Designing a minibinder against a Mycoplasma acyl carrier protein

The target was an acyl carrier protein from an unclassified Mycoplasma, one of a family of small, acidic proteins that carry fatty acyl chains.

Target sequence: MSLDYQKWIISQIERLSKKKVEYDAYIKDINIDSLDLAEVIINLEEKYGIVISDEEIMNIEKVKDVLELVSKKVDEK

Starting binder, 93 residues: EEEFMEEEEEEEEDDAIDDFVREFLDFLREIVRRVEDGDDKRTRDELEKEFFLFFIRFLRFARRHGIHRDRVRDKFRRFLEEFEAIIPIKKNQ

Modelled complex:
Amino acid sequence: MSLDYQKWIISQIERLSKKKVEYDAYIKDINIDSLDLAEVIINLEEKYGIVISDEEIMNIEKVKDVLELVSKKVDEK
Amino acid sequence: EEEFMEEEEEEEEDDAIDDFVREFLDFLREIVRRVEDGDDKRTRDELEKEFFLFFIRFLRFARRHGIHRDRVRDKFRRFLEEFEAIIPIKKNQ
Repeated sequence: MSLDYQKWIISQIERLSKKKVEYDAYIKDINIDSLDLAEVIINLEEKYGIVISDEEIMNIEKVKDVLELVSKKVDEK
Repeated sequence: EEEFMEEEEEEEEDDAIDDFVREFLDFLREIVRRVEDGDDKRTRDELEKEFFLFFIRFLRFARRHGIHRDRVRDKFRRFLEEFEAIIPIKKNQ
């Protein structure tokens, strides 16, 4: 059941970008600070009790990549 | 099983933070030397990635040691200001 955390994650990104964020948007196009993105990632680790590797973080290009990664990590628990 | 943190010495937290940042400073000096040759955009992109990953590790370090994120962010910001005079790092183009 992934909808609850998808909505929460998107809302966190929308707060930082100050505009609607599409599921398949490139993160570089939604105009958020990379430091803000790093904090979102850490918040996701804390909220869901998951660990995201450095390699996985470097492969994030789109909003959906974050959502799919969190879903995968949560399912692996 | 039992987690007990009774360290109220702010100087020890600042020392641990400063040690962590100093290790990253040493690593950056090696990369800055390569960038000062002035010809490799890949090196600048890698530097931005290293700052991003370092900040991730810094936040994880703070979580592990019970350090407030505001203190970590303040140290990191001062660190970045010092290095912007040497290497401009782009934020959102």

The site was largely helical. It combined nonpolar target residues (L35, L37, A38, I41, I42, I57, M58) with acidic ones (D33, E39, E45, E46, D54) and the polar S34 and N43. The binder faced it with its second and third helices. All structures and effects on binding described here are a computer model's presumably reasonable guesses, and none was measured. Each candidate was made from the running best and compared with it, beginning with the starting binder.

1. What L53->P with R60->E did, basically, was reduce predicted binding. On binder helix 2, L53 had rested against target D54 and M58, while R60 had formed salt bridges with target E45 and D54 and a hydrogen bond to the backbone of I52. The candidate could not be placed reliably on the target. Proline may have disturbed the helix, and glutamate may have been repelled by the two acids.

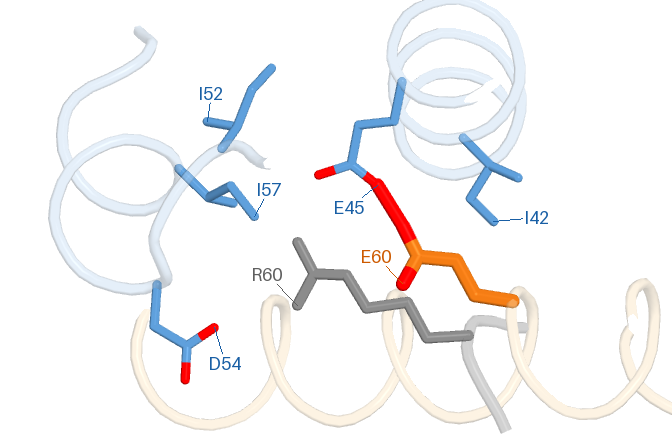
R60->E beside target E45, I52 and D54, with the old side chain in gray, the new one in orange and target residues in blue. Dashes in these pictures mark polar contacts in a single prediction; only those that persist from model to model count as bonds in the text.

2. Following R63->Y and R69->K, predicted binding to the target was reduced. Binder R63 had paired with target E45, and binder R69, on helix 3, had bonded to target N43 and E46. No dependable binding arrangement emerged. Lysine kept the positive charge but perhaps lacked arginine's reach, although either mutation could have been responsible.

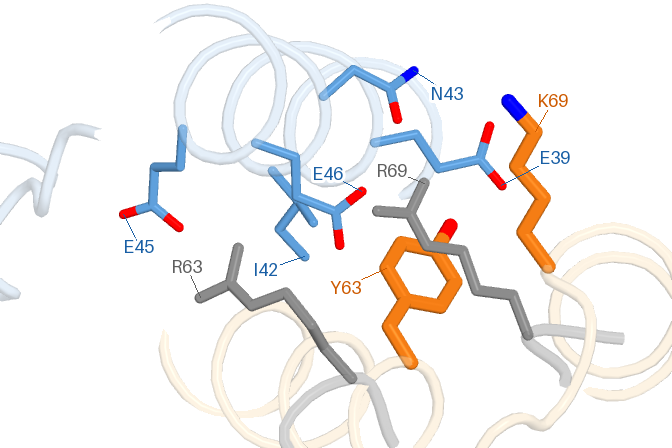
R63->Y and R69->K with target N43, E45 and E46.

3. What was modeled in this case was R57->Y with R63->I, and it appeared to leave binding unaffected. Binder position 57 lost its salt bridge to target D54 and found no lasting replacement. Position 63 lost its bridge to target E45 but still touched E46. Neither bridge seemed essential, and the starting binder remained the running best.

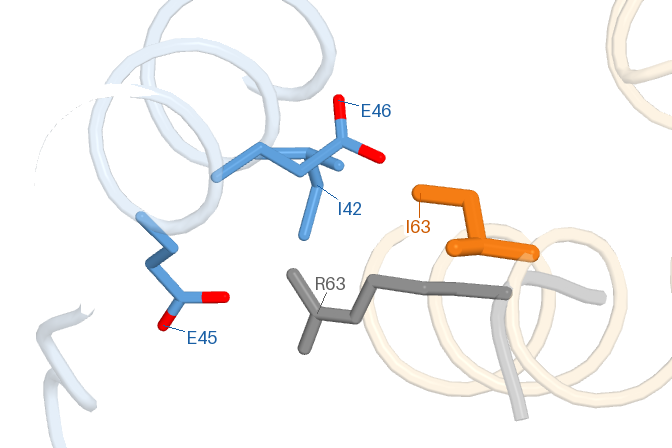
R63->I near target I42, E45 and E46.

4. What R60->M with R73->H did was weaken predicted binding. Methionine could not reproduce the salt bridges of binder R60, and histidine, shorter and usually uncharged, was probably a poorer partner than R73 for target E39. The candidate's placement was too uncertain to confirm either idea.

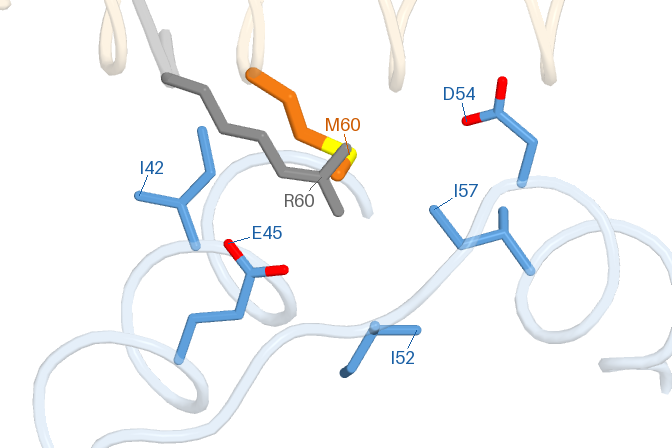
R60->M among target I42, E45, I52 and D54.

5. Following K49->Y and R63->Q, modeled binding was reduced. On helix 2, binder K49 had only grazed target M58, while R63 had paired with target E45. The complex was poorly defined. Since candidate 3 had tolerated losing that pairing, the lost contacts did not readily explain the result.

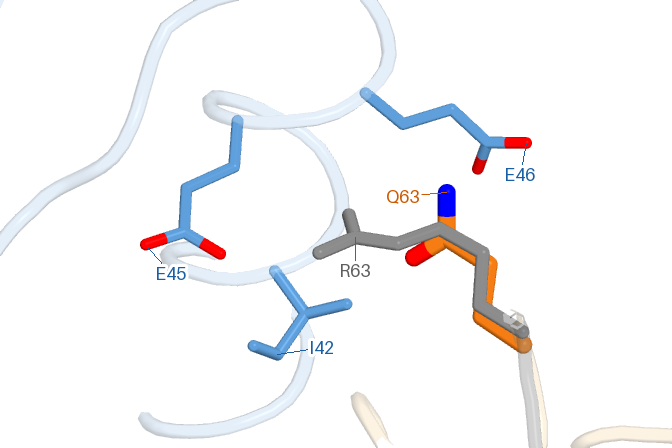
R63->Q with target I42, E45 and E46.

6. Here R60->Q with R69->M was modeled, and it appeared to impair binding. Binder Q60 made just a hydrogen bond to target E45, and M69 merely brushed target I42 instead of bonding to N43 and E46. Binder I56 and L59 also lost contact with target I42 and E39, respectively. Neutral side chains seemed to serve this acidic patch less well than the two arginines.

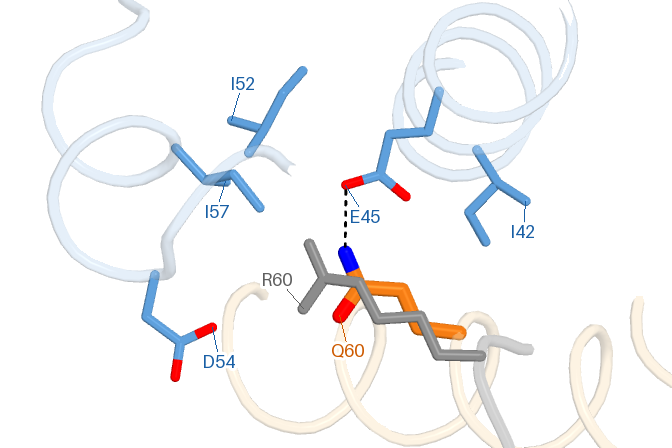
R60->Q beside target E45, I52 and D54.

7. What F52->V with F55->W did, basically, was leave predicted binding about as it was. On helix 2, binder V52 kept target S34, L37 and A38 but no longer reached I41 or I57. Binder W55 stayed on target L35 and exchanged A38 for S34, while binder K49 gained a hydrogen bond to the backbone of target M58. Gains and losses may have cancelled, and the running best was unchanged.

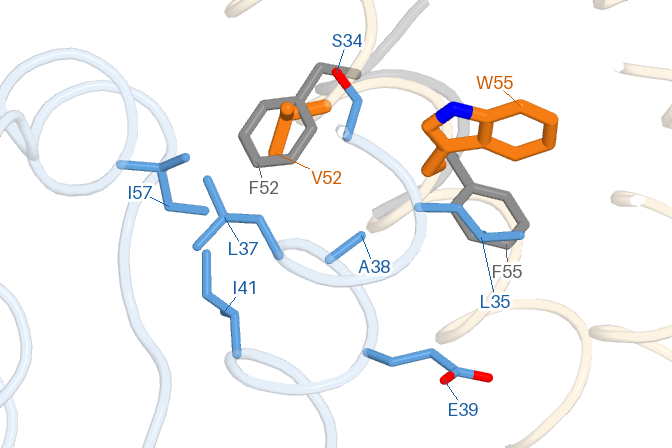
F52->V and F55->W with target S34, L35, L37, A38, I41 and I57.

8. Following F52->S and R60->M, predicted binding was greatly reduced, and the binder had no trustworthy placement. Small, polar serine was unlikely to replace the packing of binder F52 against target L37, A38, I41 and I57. Removing the charge of binder R60 as well probably weakened two parts of the interface at once.

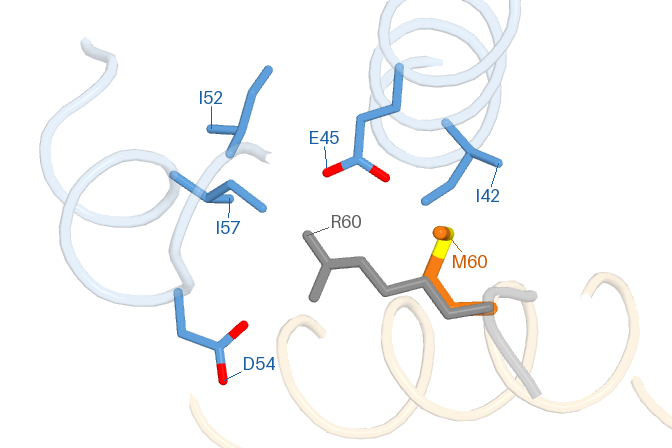
R60->M, laid onto the earlier design's pose, with target E45, I52 and D54.

9. What was modeled in this case was F55->L with R63->E, and it appeared to enhance binding. Binder L55 lay against target S34 and L35, where phenylalanine had met L35 and A38. Binder K49 gained a salt bridge to target E61, and L59 reached target L35. These gains may have outweighed putting binder E63 near the like-charged target E46 and losing the bridge to E45. Both mutations entered the running best.

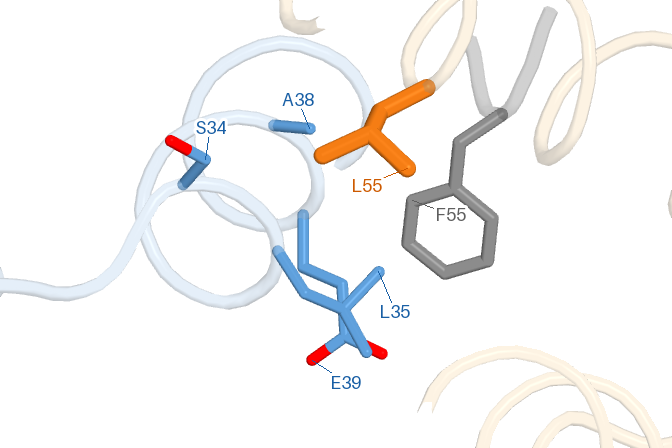
F55->L near target S34, L35 and A38.

10. What F76->L with L80->Q did was boost predicted binding. On helix 3, binder L76 preserved the contact with target L35. Binder L80 had had no steady partner, whereas Q80 hydrogen-bonded to target D33 and the backbone of L35. An amide plausibly suited this polar spot, though its effect was not isolated. Despite some losses, including binder R73's contacts with target L35 and D36, this candidate became the running best.

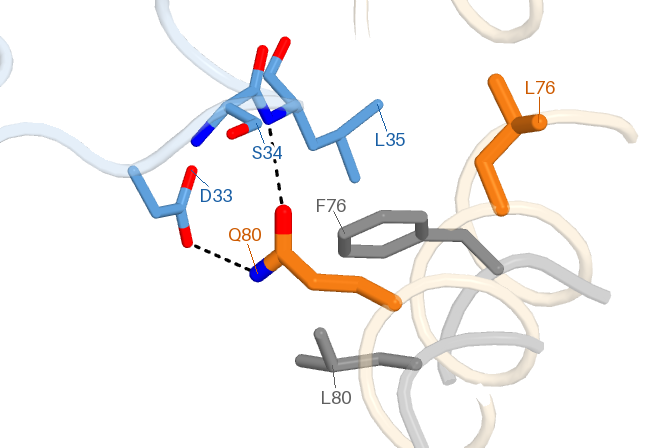
L80->Q and F76->L with target D33, S34 and L35.

11. Following F52->Y and L53->E, computed binding was reduced. Binder Y52 kept phenylalanine's contacts and added target M58, but E53 lost touch with target D54, perhaps through charge repulsion. Binder Q80 also lost its hydrogen bond to target D33, which now had the binder's acidic E84 nearby.

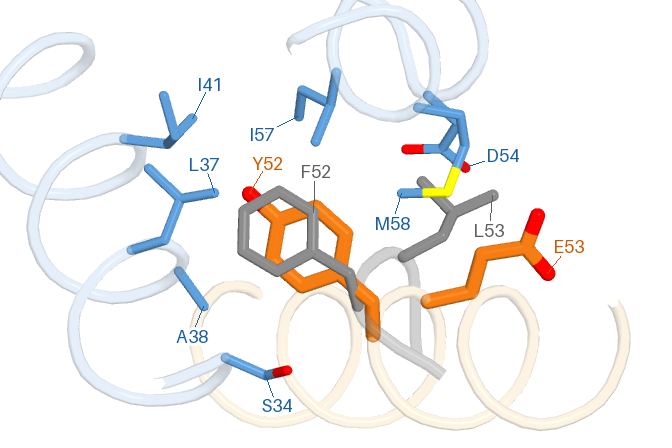
F52->Y and L53->E with target L37, D54, I57 and M58.

12. This time L55->F with R69->W was modeled, and it appeared to impair binding. Binder F55 touched the same residues as leucine. W69 traded a hydrogen bond to target N43 for packing against E39, I42 and N43, and binder Q80 lost both its hydrogen bonds. Added bulk seemingly did not make up for the lost polar bonds.

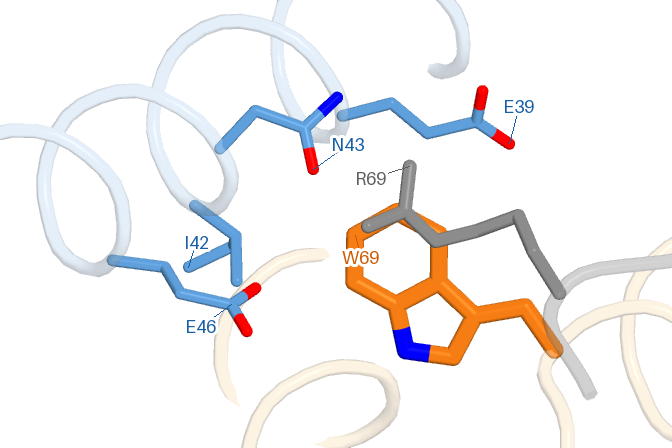
R69->W beside target E39, I42, N43 and E46.

13. What F52->L with L55->W did, basically, was lower predicted binding. Both positions kept their partners, with binder L52 adding target I41, and W55 adding target A38 and a hydrogen bond to S34. Binder Q80 switched a hydrogen bond from target D33 to S34. These richer contacts did not explain the decline.

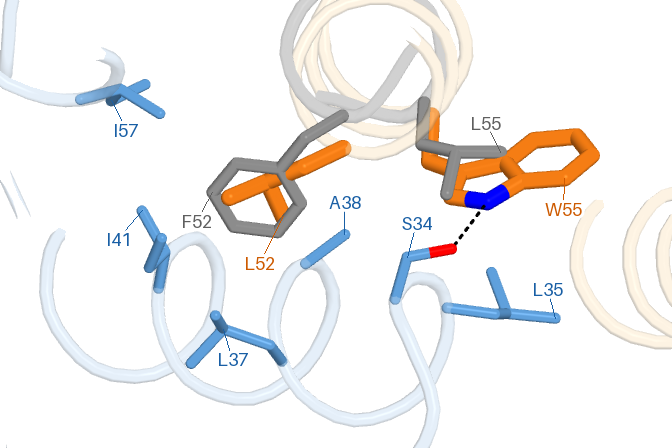
F52->L and L55->W with target S34, L35, A38 and I41.

14. Following L53->G and L55->Y, predicted binding was reduced. Binder Y55 still met target S34 and L35, but G53 lost target D54 and scarcely reached M58. Binder K49 and Q80 shed contacts too. Glycine, which has no side chain to pack and tends to loosen helices, was a plausible cause.

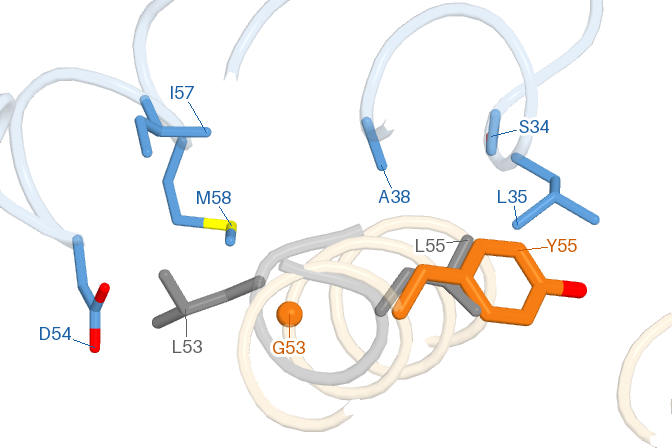
L55->Y and L53->G with target S34, L35, D54 and M58.

15. What was modeled here was L55->H with I56->M, and it appeared to impair binding severely. Binder H55 added hydrogen bonds to target S34 and the backbone of L35, and M56 retained isoleucine's contacts with target A38, I41, I42 and I57. Binder Q80 lost its hydrogen bond to target D33, but that hardly accounted for so large a fall.

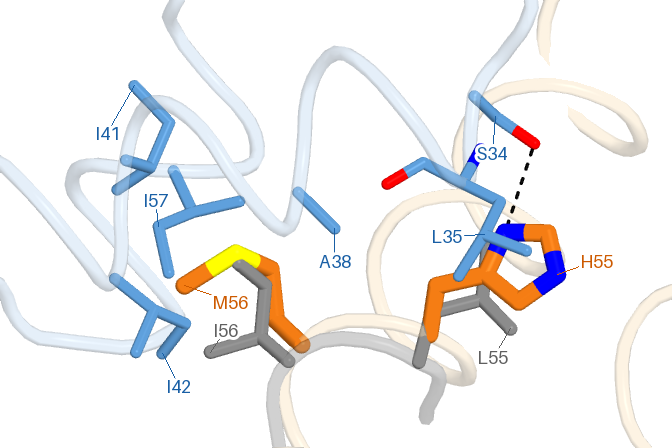
I56->M and L55->H with target S34, L35, I41 and I42.

16. What F52->N with I56->L did was reduce predicted binding. Binder L56 kept isoleucine's partners, whereas N52 only skimmed target S34 and lost L37, A38 and I57. A polar amide was probably a poor match for that nonpolar surface.

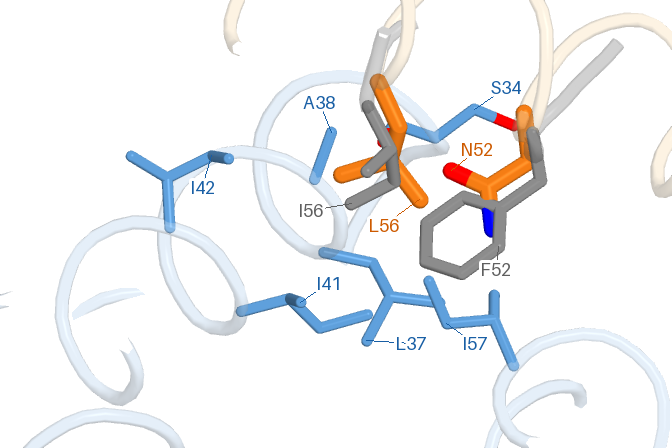
I56->L and F52->N with target S34, L37, A38 and I57.

17. Following F52->V and I56->A, predicted binding was enhanced. Binder V52 kept target S34, L37 and A38 but lost I57, and A56 retained only target I42. Binder Q80 lost its hydrogen bond to target D33, and binder E84 came close to that acid. The contacts did not explain the gain, although smaller nonpolar side chains may have let the helix settle more comfortably. Both mutations were kept.

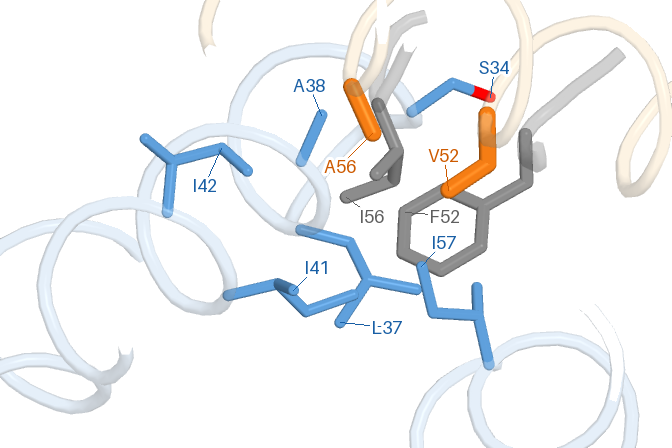
F52->V and I56->A with target S34, L37, A38, I42 and I57.

Candidate 17 was the best overall, with a confidently modeled interface and far better predicted binding than the start. It carried F52->V, F55->L, I56->A, R63->E, F76->L and L80->Q.

Final sequence: EEEFMEEEEEEEEDDAIDDFVREFLDFLREIVRRVEDGDDKRTRDELEKEFVLFLARFLRFAERHGIHRDRVRDKLRRFQEEFEAIIPIKKNQ

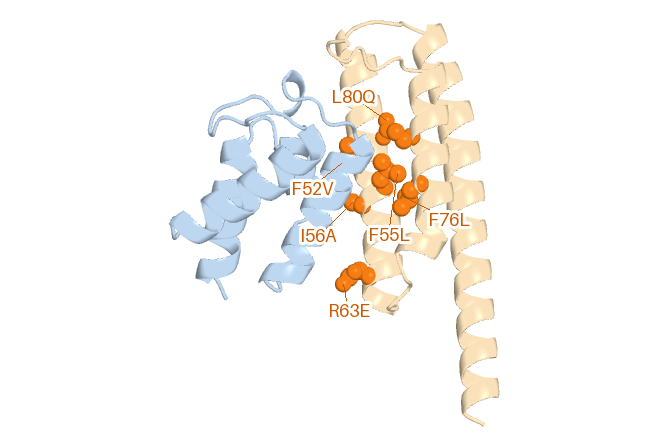
The final complex, with the target in pale blue, the binder in pale orange and the side chains that differ from the start as orange spheres.

For this target, the predictions favored modestly sized nonpolar side chains on binder helix 2: V52 against target L37 and A38, L53 against target I57 and M58, L55 against target S34 and L35, and A56 and L59 against target I42. On helix 3, binder L76 also covered target L35. Around this core they favored specific polar partners, with binder R60 bridging target E45 and D54, R69 bonding to target N43, and Q80 bonding to the backbone of target L35. Binder positions 57 and 63 did not appear to need a positive charge.

The predictions disfavored every candidate that replaced binder R60 or R69, put proline, glycine or glutamate at 53, or introduced a polar group at 52. Once leucine occupied 55, candidates that restored a ring there also fared worse, and additional contacts were no guarantee of better predicted binding. Because the mutations always came in pairs, these preferences for individual positions remain inferences.